Substitutions in a minibinder against a Pedobacter GxxExxY protein

The starting design was an 81-residue minibinder that lay against its target, a GxxExxY protein from Pedobacter, with one strand and one helix.

Target sequence: MLHQTSLNRYPLSAACNEIIEIAMDVHKSLGSGFDDSSYKEAFSKRLKSRRMSFEREKRFGLNFNGLIMDQQFSADFVIDDQIIVEVRSIPERLKNGYVDVLEQLVVTKPKLGLTINFYEEILQFKQVLLMEENIC

Starting binder sequence: MRKIIGKFEGLKIERDGEVYFLVPTDPNVIFTREQIRLIAELLDELAEAFEEAEAKGVSEEELERRFKKIFDKKVEEILRQ

Predicted starting complex, target first:
């Protein structure tokens, strides 16, 4: 079941929908009740099967708008250098559903963040897009 | 259709359904890490309000009023950082 408001209404919408379809397939295949590493592994295998370019557990450097931070950020998946995906298997209510992807988006090149929670019977996900700056 | 939720400090926040858009309107905008975390909290509060409104059949007009209240309160907190 696709959760599309508009095909091509925003950058990467088609790619994001494909990623959500993959996540739905993983969820249907495994069901609920596994830890997040199990879902990450299944998700990775399906990305490979579709010959999608991605990196797992990608670490980012820390020179952030003139503030140098010693913390490393690690994204669960970076797909095609464009989309960050964070995988969860936690009880419903993603209280911090945007924090990780947003922190990652502001220090990296990808412009779309997707948090996917596999815990519930119906797949839960949250999307945020960081739009291009409108420079004169 | 994308709708504007609000704007502060060179950042505009929009939504289209359950998708949120962070739109810089000033190329020199800079936020601290704590401000980024508060912006993320704002998105979580908006998403929770949307889910509650859908469950209760709240009108779009009432949802927009709730969004404005959430937005204004959180922005005050962000700007204090």
């Amino acid at each position: 079941m696709l959760h599309q408001t508009s095909l091509n209404r925003y950058p990467l919408s088609a790619a994001c929908n494909e990623i959500i379809e993959i996540a739905m397939d993983v969820h249907k295949s495994l069901g609920s009740g596994f830890d997040d590493s199990s879902y990450k592994e299944a998700f990775s295998k399906r990305l490979k099967s579709r010959r999608m370019s991605f990196e797992r557990e990608k670490r980012f450097g820390l020179n952030f708008n003139g503030l140098i931070m010693d913390q490393q950020f690690s994204a669960d998946f970076v797909i095609d250098d464009q989309i960050i995906v964070e995988v969860r298997s936690i009880p419903e209510r993603l209280k911090n559903g945007y924090v990780d992807v947003l922190e990652q988006l502001v220090v990296t090149k990808p412009k779309l963040g997707l948090t996917i929670n596999f815990y519930e019977e119906i797949l839960q996900f949250k999307q945020v897009l960081l739009m291009e700056e409108n420079i004169c | 259709m994308r709708k504007i939720i609000g704007k502060f400090e060179g950042l505009k926040i929009e939504r289209d359904g359950e998708v949120y858009f962070l739109v810089p309107t000033d190329p020199n905008v800079i936020f601290t890490r704590e401000q980024i975390r508060l912006i993320a909290e704002l998105l979580d509060e908006l998403a929770e309000a949307f889910e509650e409104a859908e469950a209760k059949g709240v009108s779009e007009e009432e949802l927009e009023r709730r969004f404005k209240k959430i937005f204004d309160k959180k922005v005050e907190e962000i700007l204090r950082q």

The binder's third strand paired with a target strand through backbone hydrogen bonds to Gln127, Leu129 and Met131. Its first helix rested on the target helix bearing Tyr98, Val99, Leu102 and Glu103. Salt bridges joined binder Asp16 to target Arg9, binder Arg33 and Arg37 to Glu103, and binder Asp44 to Lys126.

All structures and binding changes described here were predicted by computer rather than measured in experiments. Each trial made one substitution in the parent sequence, the best binder up to that point, and was compared with it.

In the first trial, A40Y was predicted to impair binding severely. Ala40, on the binder's first helix, had sat against target Tyr98 and Val99, and the variant could not be placed reliably on the target. The two helices probably approached too closely to admit an aromatic ring.

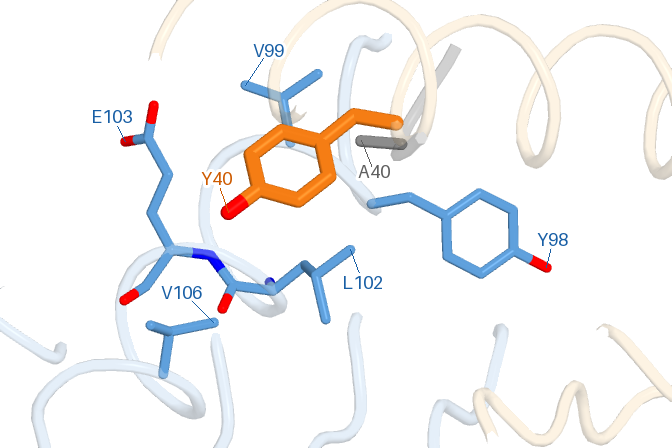
A40Y is shown near target Tyr98, Val99 and Leu102, with the old side chain gray, the new one orange and target residues blue. Each close-up shows one of several predicted models, with close polar atoms joined by dashes; the text goes by what most predictions agree on, which may be fewer bonds.

With T32S, predicted binding was essentially unchanged. Neither threonine nor serine made lasting contact with the target from this binder loop, so the lost methyl group apparently mattered little. The parent sequence was kept.

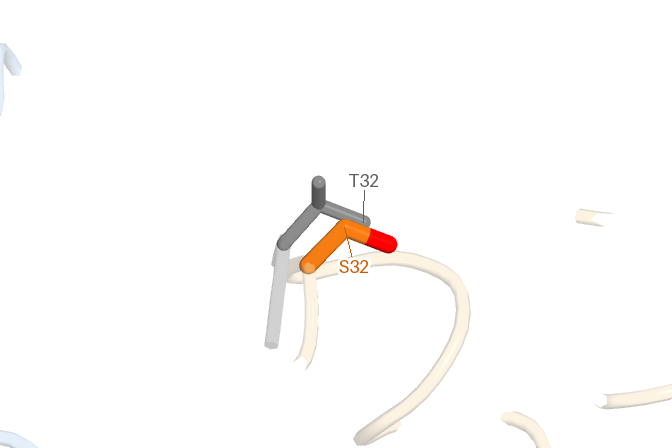
T32S is shown with no target residue near enough to draw.

The A40V substitution sharply reduced predicted binding. Alanine's contacts with target Tyr98 and Val99 again gave way to an uncertain binding arrangement. Valine adds only two methyl groups, which suggested very little spare room, although its branching also suits a helix less well.

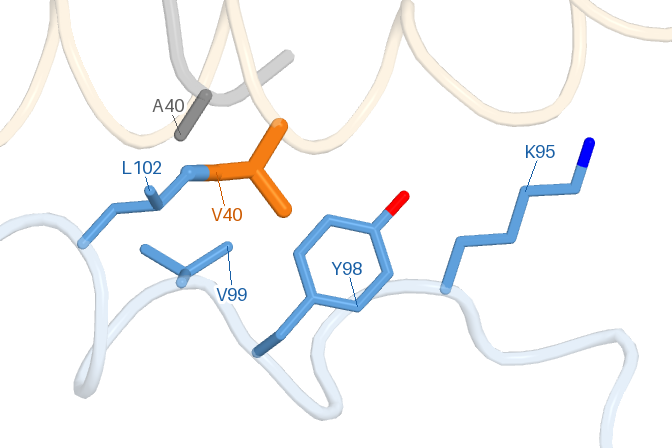
A40V is shown with target Lys95, Tyr98, Val99 and Leu102.

Y20L was predicted to be strongly deleterious. On the binder's third strand, Tyr20 had leaned on target Tyr98 and formed backbone hydrogen bonds with Gln127 and Leu129. Leucine lost the Gln127 bond but kept the rest, while binder Ala47 moved into contact with Tyr98 and Lys126. The tyrosine side chain may have held this end of the strand in position for pairing.

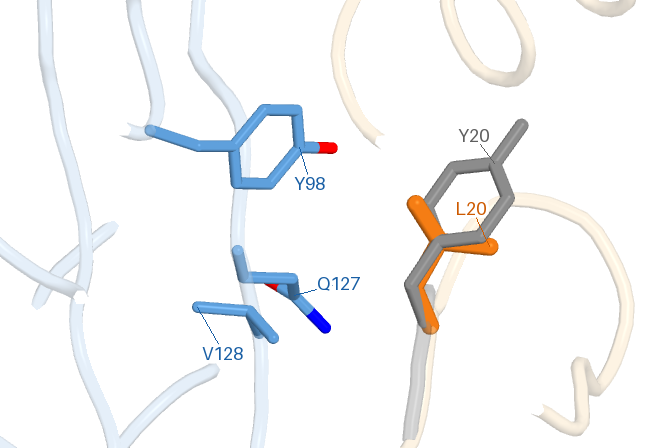
Y20L is shown with target Tyr98, Gln127 and Val128.

For L43V, predicted binding was greatly reduced. From the binder's helix, Leu43 had reached both Tyr98 on the target helix and Val128 on the target strand. The valine variant gave no dependable model of the complex, perhaps because the shorter side chain fitted this nonpolar space poorly.

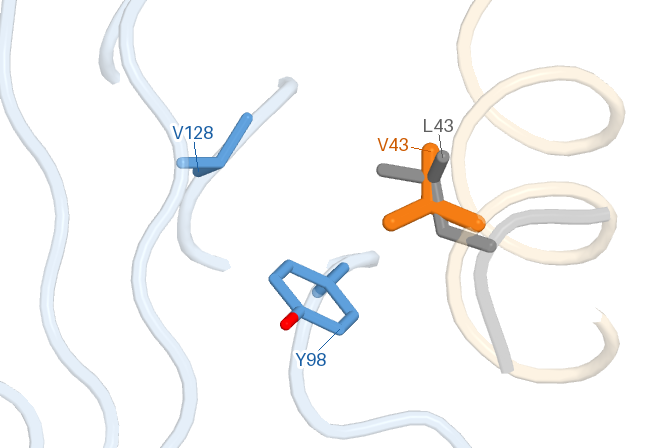
L43V is shown with target Tyr98 and Val128.

L22R was predicted to diminish binding drastically. Binder Leu22 had nestled against target Leu102 and Val128 while its backbone paired with Leu129 and Met131. With arginine, the binder's placement became uncertain. A long, charged side chain was probably hard to bury among these hydrophobic residues.

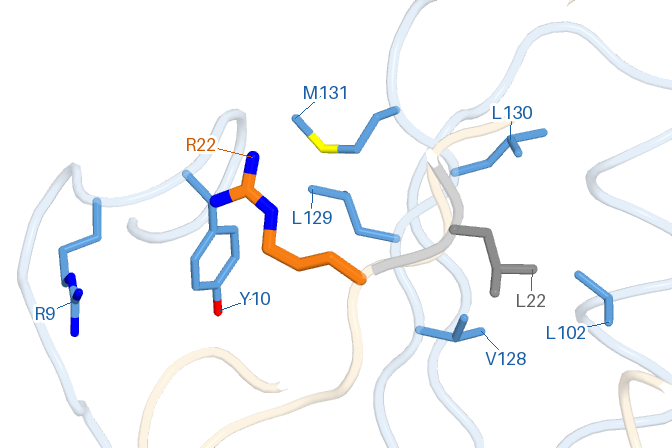
L22R, laid onto the parent's pose, is shown with target residues including Leu102, Val128, Leu129 and Met131.

A47S was predicted to improve binding. Ala47, one helical turn beyond Leu43 in the binder, had only grazed target Tyr98 and Lys126, whereas serine made firm contact with Tyr98. A slightly larger, polar side chain plausibly suited a site bordered by a tyrosine and a lysine. This variant became the parent sequence.

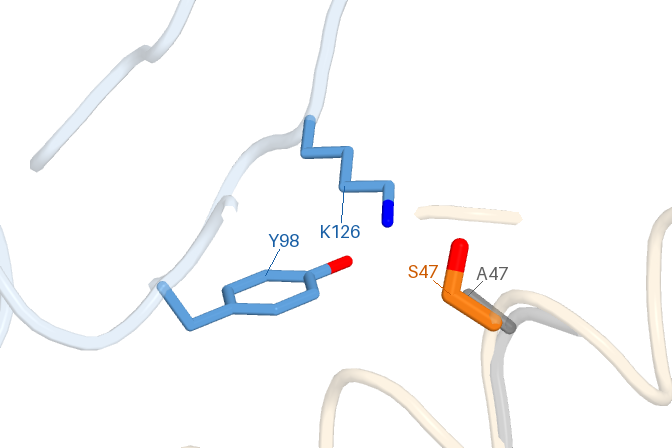
A47S is shown with target Tyr98 and Lys126.

The F21Y substitution reduced predicted binding. Phe21, on the binder's pairing strand, had rested against target Tyr10, Leu129 and Met131, and tyrosine touched the same three residues. The contacts thus did not explain the loss, though the added hydroxyl may have been unwelcome on this largely nonpolar patch.

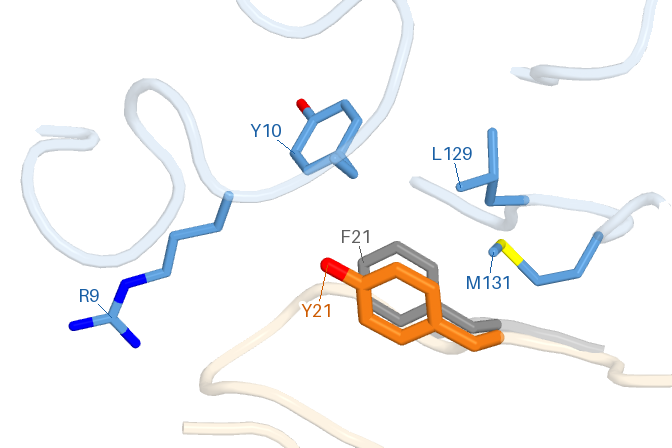
F21Y is shown with target Arg9, Tyr10, Leu129 and Met131.

P24I was predicted to boost binding. At the end of the binder's third strand, Pro24 had made only marginal contact with target Met131 and Glu133. Isoleucine formed backbone hydrogen bonds with both and settled against Leu130 and Glu132. Binder Val23 shifted from Met131 to Glu133, which also gained a contact with binder Thr25 and a salt bridge with binder Lys12.

Proline lacks a backbone amide hydrogen, whereas isoleucine has one and favors strands, so the gain probably came from longer strand pairing together with new packing. The parent sequence now carried A47S/P24I.

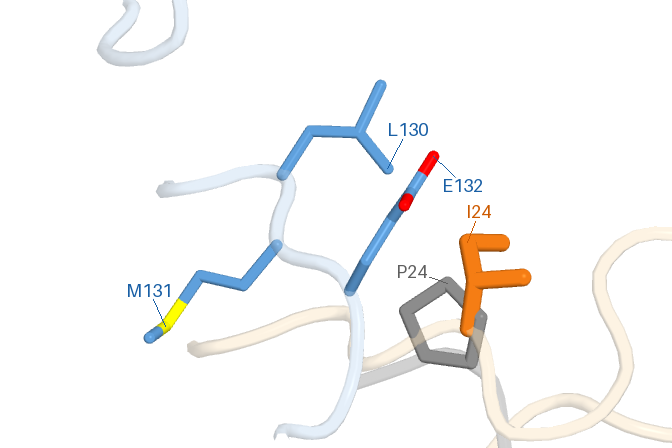
P24I is shown with target Leu130, Met131 and Glu132.

With Y20H, predicted binding fell steeply. Histidine kept the backbone bond to target Leu129 but lost both the Gln127 bond and the contact with Tyr98, and a new contact between binder Arg2 and target Met131 did not compensate. Like leucine, the smaller ring seemed unable to support the full pairing.

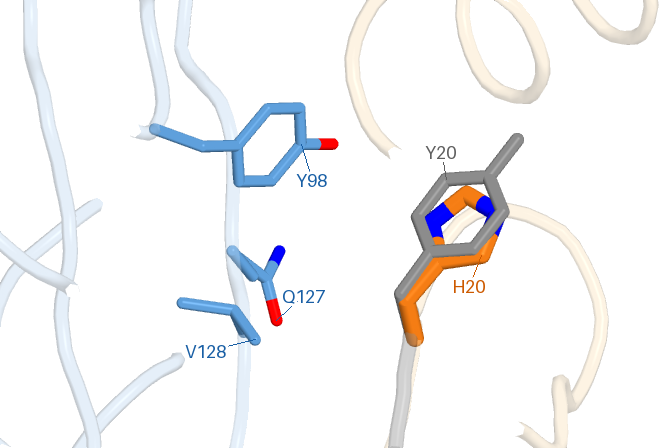
Y20H is shown with target Tyr98, Gln127 and Val128.

K12R was predicted to be neutral. Arginine, on the binder's second strand, reproduced lysine's salt bridge with target Glu133, as might be expected of another long, positive side chain. The parent sequence retained Lys12.

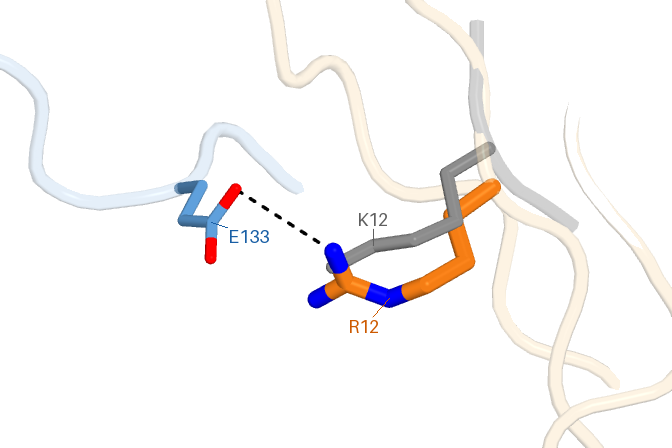
K12R is shown with target Glu133.

The F21R substitution was predicted to impair binding. Arginine still lay against target Leu129 and Met131 but lost phenylalanine's contact with Tyr10. Together with F21Y, this suggested that the patch preferred a wholly nonpolar side chain.

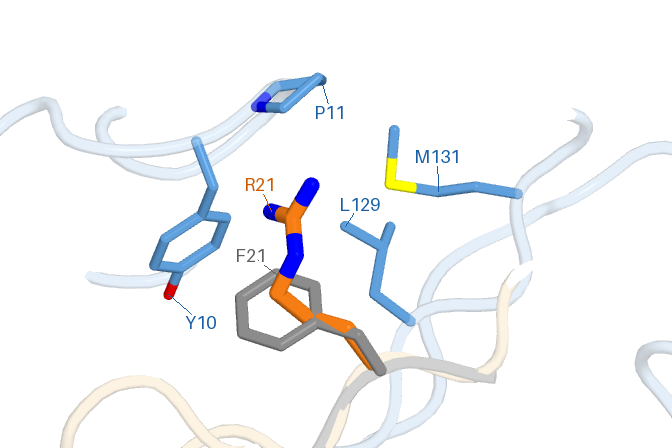
F21R is shown with target Tyr10, Pro11, Leu129 and Met131.

L43E was predicted to be highly deleterious. Leucine's packing against target Tyr98 and Val128 was replaced by a complex too uncertain to interpret. Glutamate would have brought a negative charge into a space that appeared to need a closely fitting hydrophobic group.

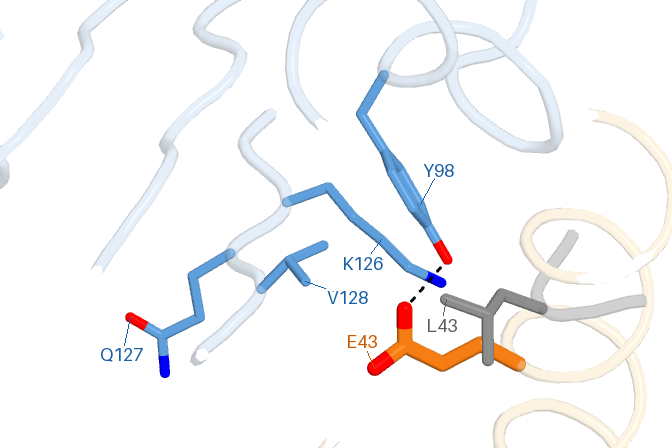
L43E is shown with target Tyr98, Lys126, Gln127 and Val128.

K12H left predicted binding about the same. Histidine lost the salt bridge with target Glu133 and had no consistent target contact of its own. That bridge therefore seemed to contribute little, making it an unlikely source of the earlier gain from P24I. Lysine was again retained.

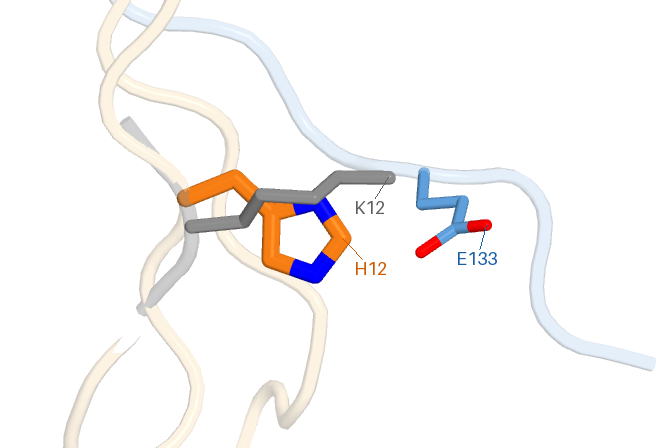
K12H is shown with target Glu133.

For D44Y, predicted binding was effectively unchanged. Asp44, on the binder's helix, had hydrogen bonded to the backbone of target Asn96 and Gly97 and touched Asn96 and Tyr98. Tyrosine instead lay against Glu92 and Asn96, and binder Ala40 gained a backbone hydrogen bond to Asn96. The new contacts along this target loop may have offset those lost, and the substitution was not carried forward.

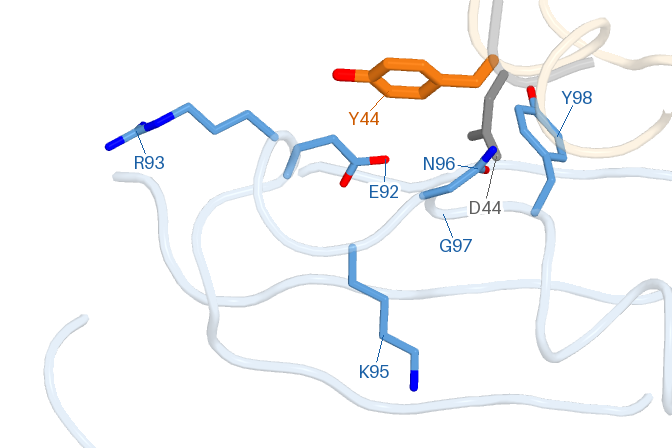
D44Y is shown with target residues including Glu92, Asn96, Gly97 and Tyr98.

L43M was predicted to diminish binding greatly. Methionine preserved the contacts with target Tyr98 and Val128, although binder Asp16 lost its salt bridge with target Arg9 elsewhere. The local contacts did not account for so large a drop. Leucine's particular shape may have mattered as well as its hydrophobicity.

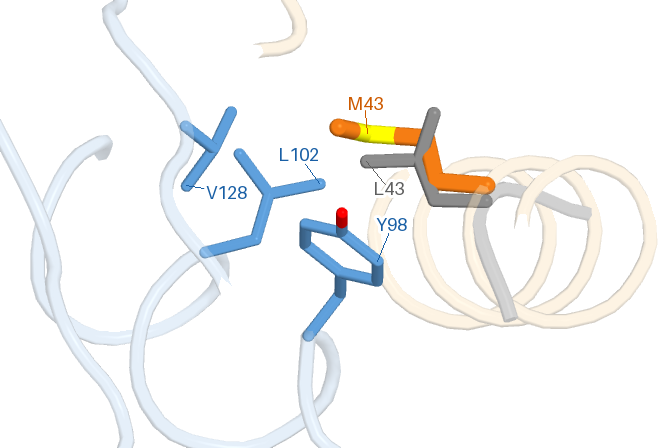
L43M is shown with target Tyr98, Leu102 and Val128.

With L43A, predicted binding was severely reduced. The variant had no trustworthy placement on the target, and a lone methyl group would probably have left a cavity where leucine had met target Tyr98 and Val128. Smaller, charged and more flexible side chains had all fared poorly here, consistent with a need for a precise nonpolar fit.

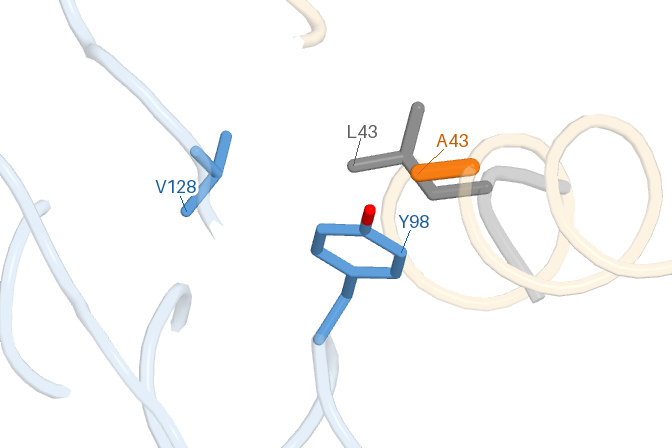
L43A is shown with target Tyr98 and Val128.

Y20L, this time in the A47S/P24I parent sequence, was predicted to impair binding heavily. As before, leucine kept the contact with target Tyr98 and the backbone bond to Leu129 but lost the bond to Gln127. Binder Leu22 also shifted from target Val128 to Leu130. The longer pairing at the strand's other end apparently could not make up for losing tyrosine.

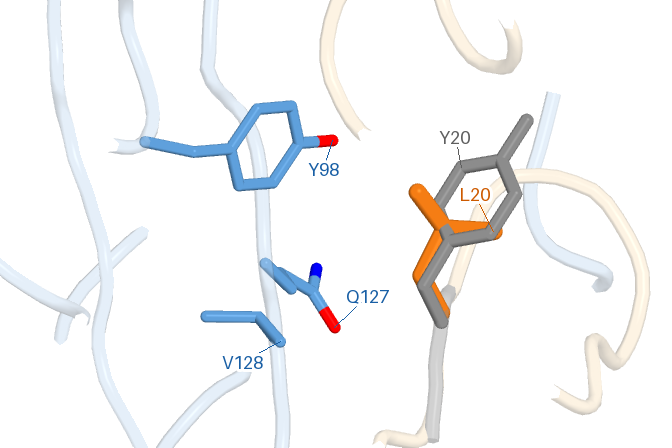
Y20L is shown in this parent with target Tyr98, Gln127 and Val128.

The best design overall was A47S/P24I, which was predicted to bind far better than the starting design and had a confidently modelled interface. In that model, binder Ser47 also hydrogen bonded to target Lys126, and binder Glu51 formed salt bridges with target Arg93 and Lys126.

Final binder sequence: MRKIIGKFEGLKIERDGEVYFLVITDPNVIFTREQIRLIAELLDELSEAFEEAEAKGVSEEELERRFKKIFDKKVEEILRQ

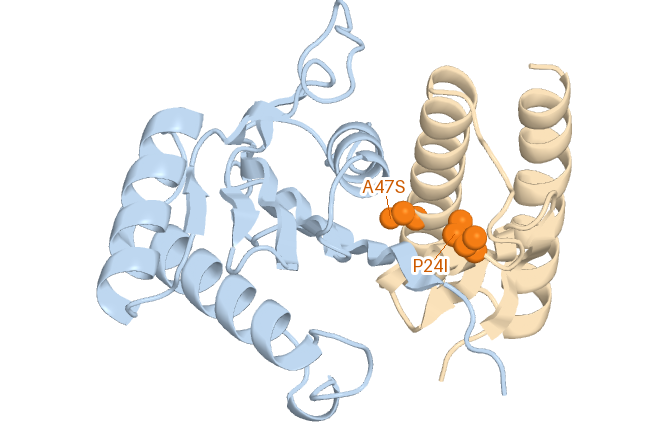
The final complex is shown with the target pale blue, the binder pale orange and the side chains changed from the start as orange spheres.

For this target, the predictions favored a binder strand paired along Gln127 to Glu133, with a helix set closely against Tyr98 and Leu102. On the binder strand, they favored tyrosine at position 20 beside target Tyr98, a nonpolar phenylalanine at 21 against Tyr10, Leu129 and Met131, and leucine at 22 against Leu102 and Val128. At 24 they favored isoleucine, whose backbone could continue the pairing. On the binder helix, they favored a small alanine at 40, leucine specifically at 43 and a small, polar serine at 47, all next to target Tyr98.

Binder positions 12, 32 and 44 tolerated the substitutions tried. The predictions argued against added bulk at 40, smaller side chains at 20, polar or charged groups at 21, charge at 22, proline at 24 and every tested replacement of Leu43.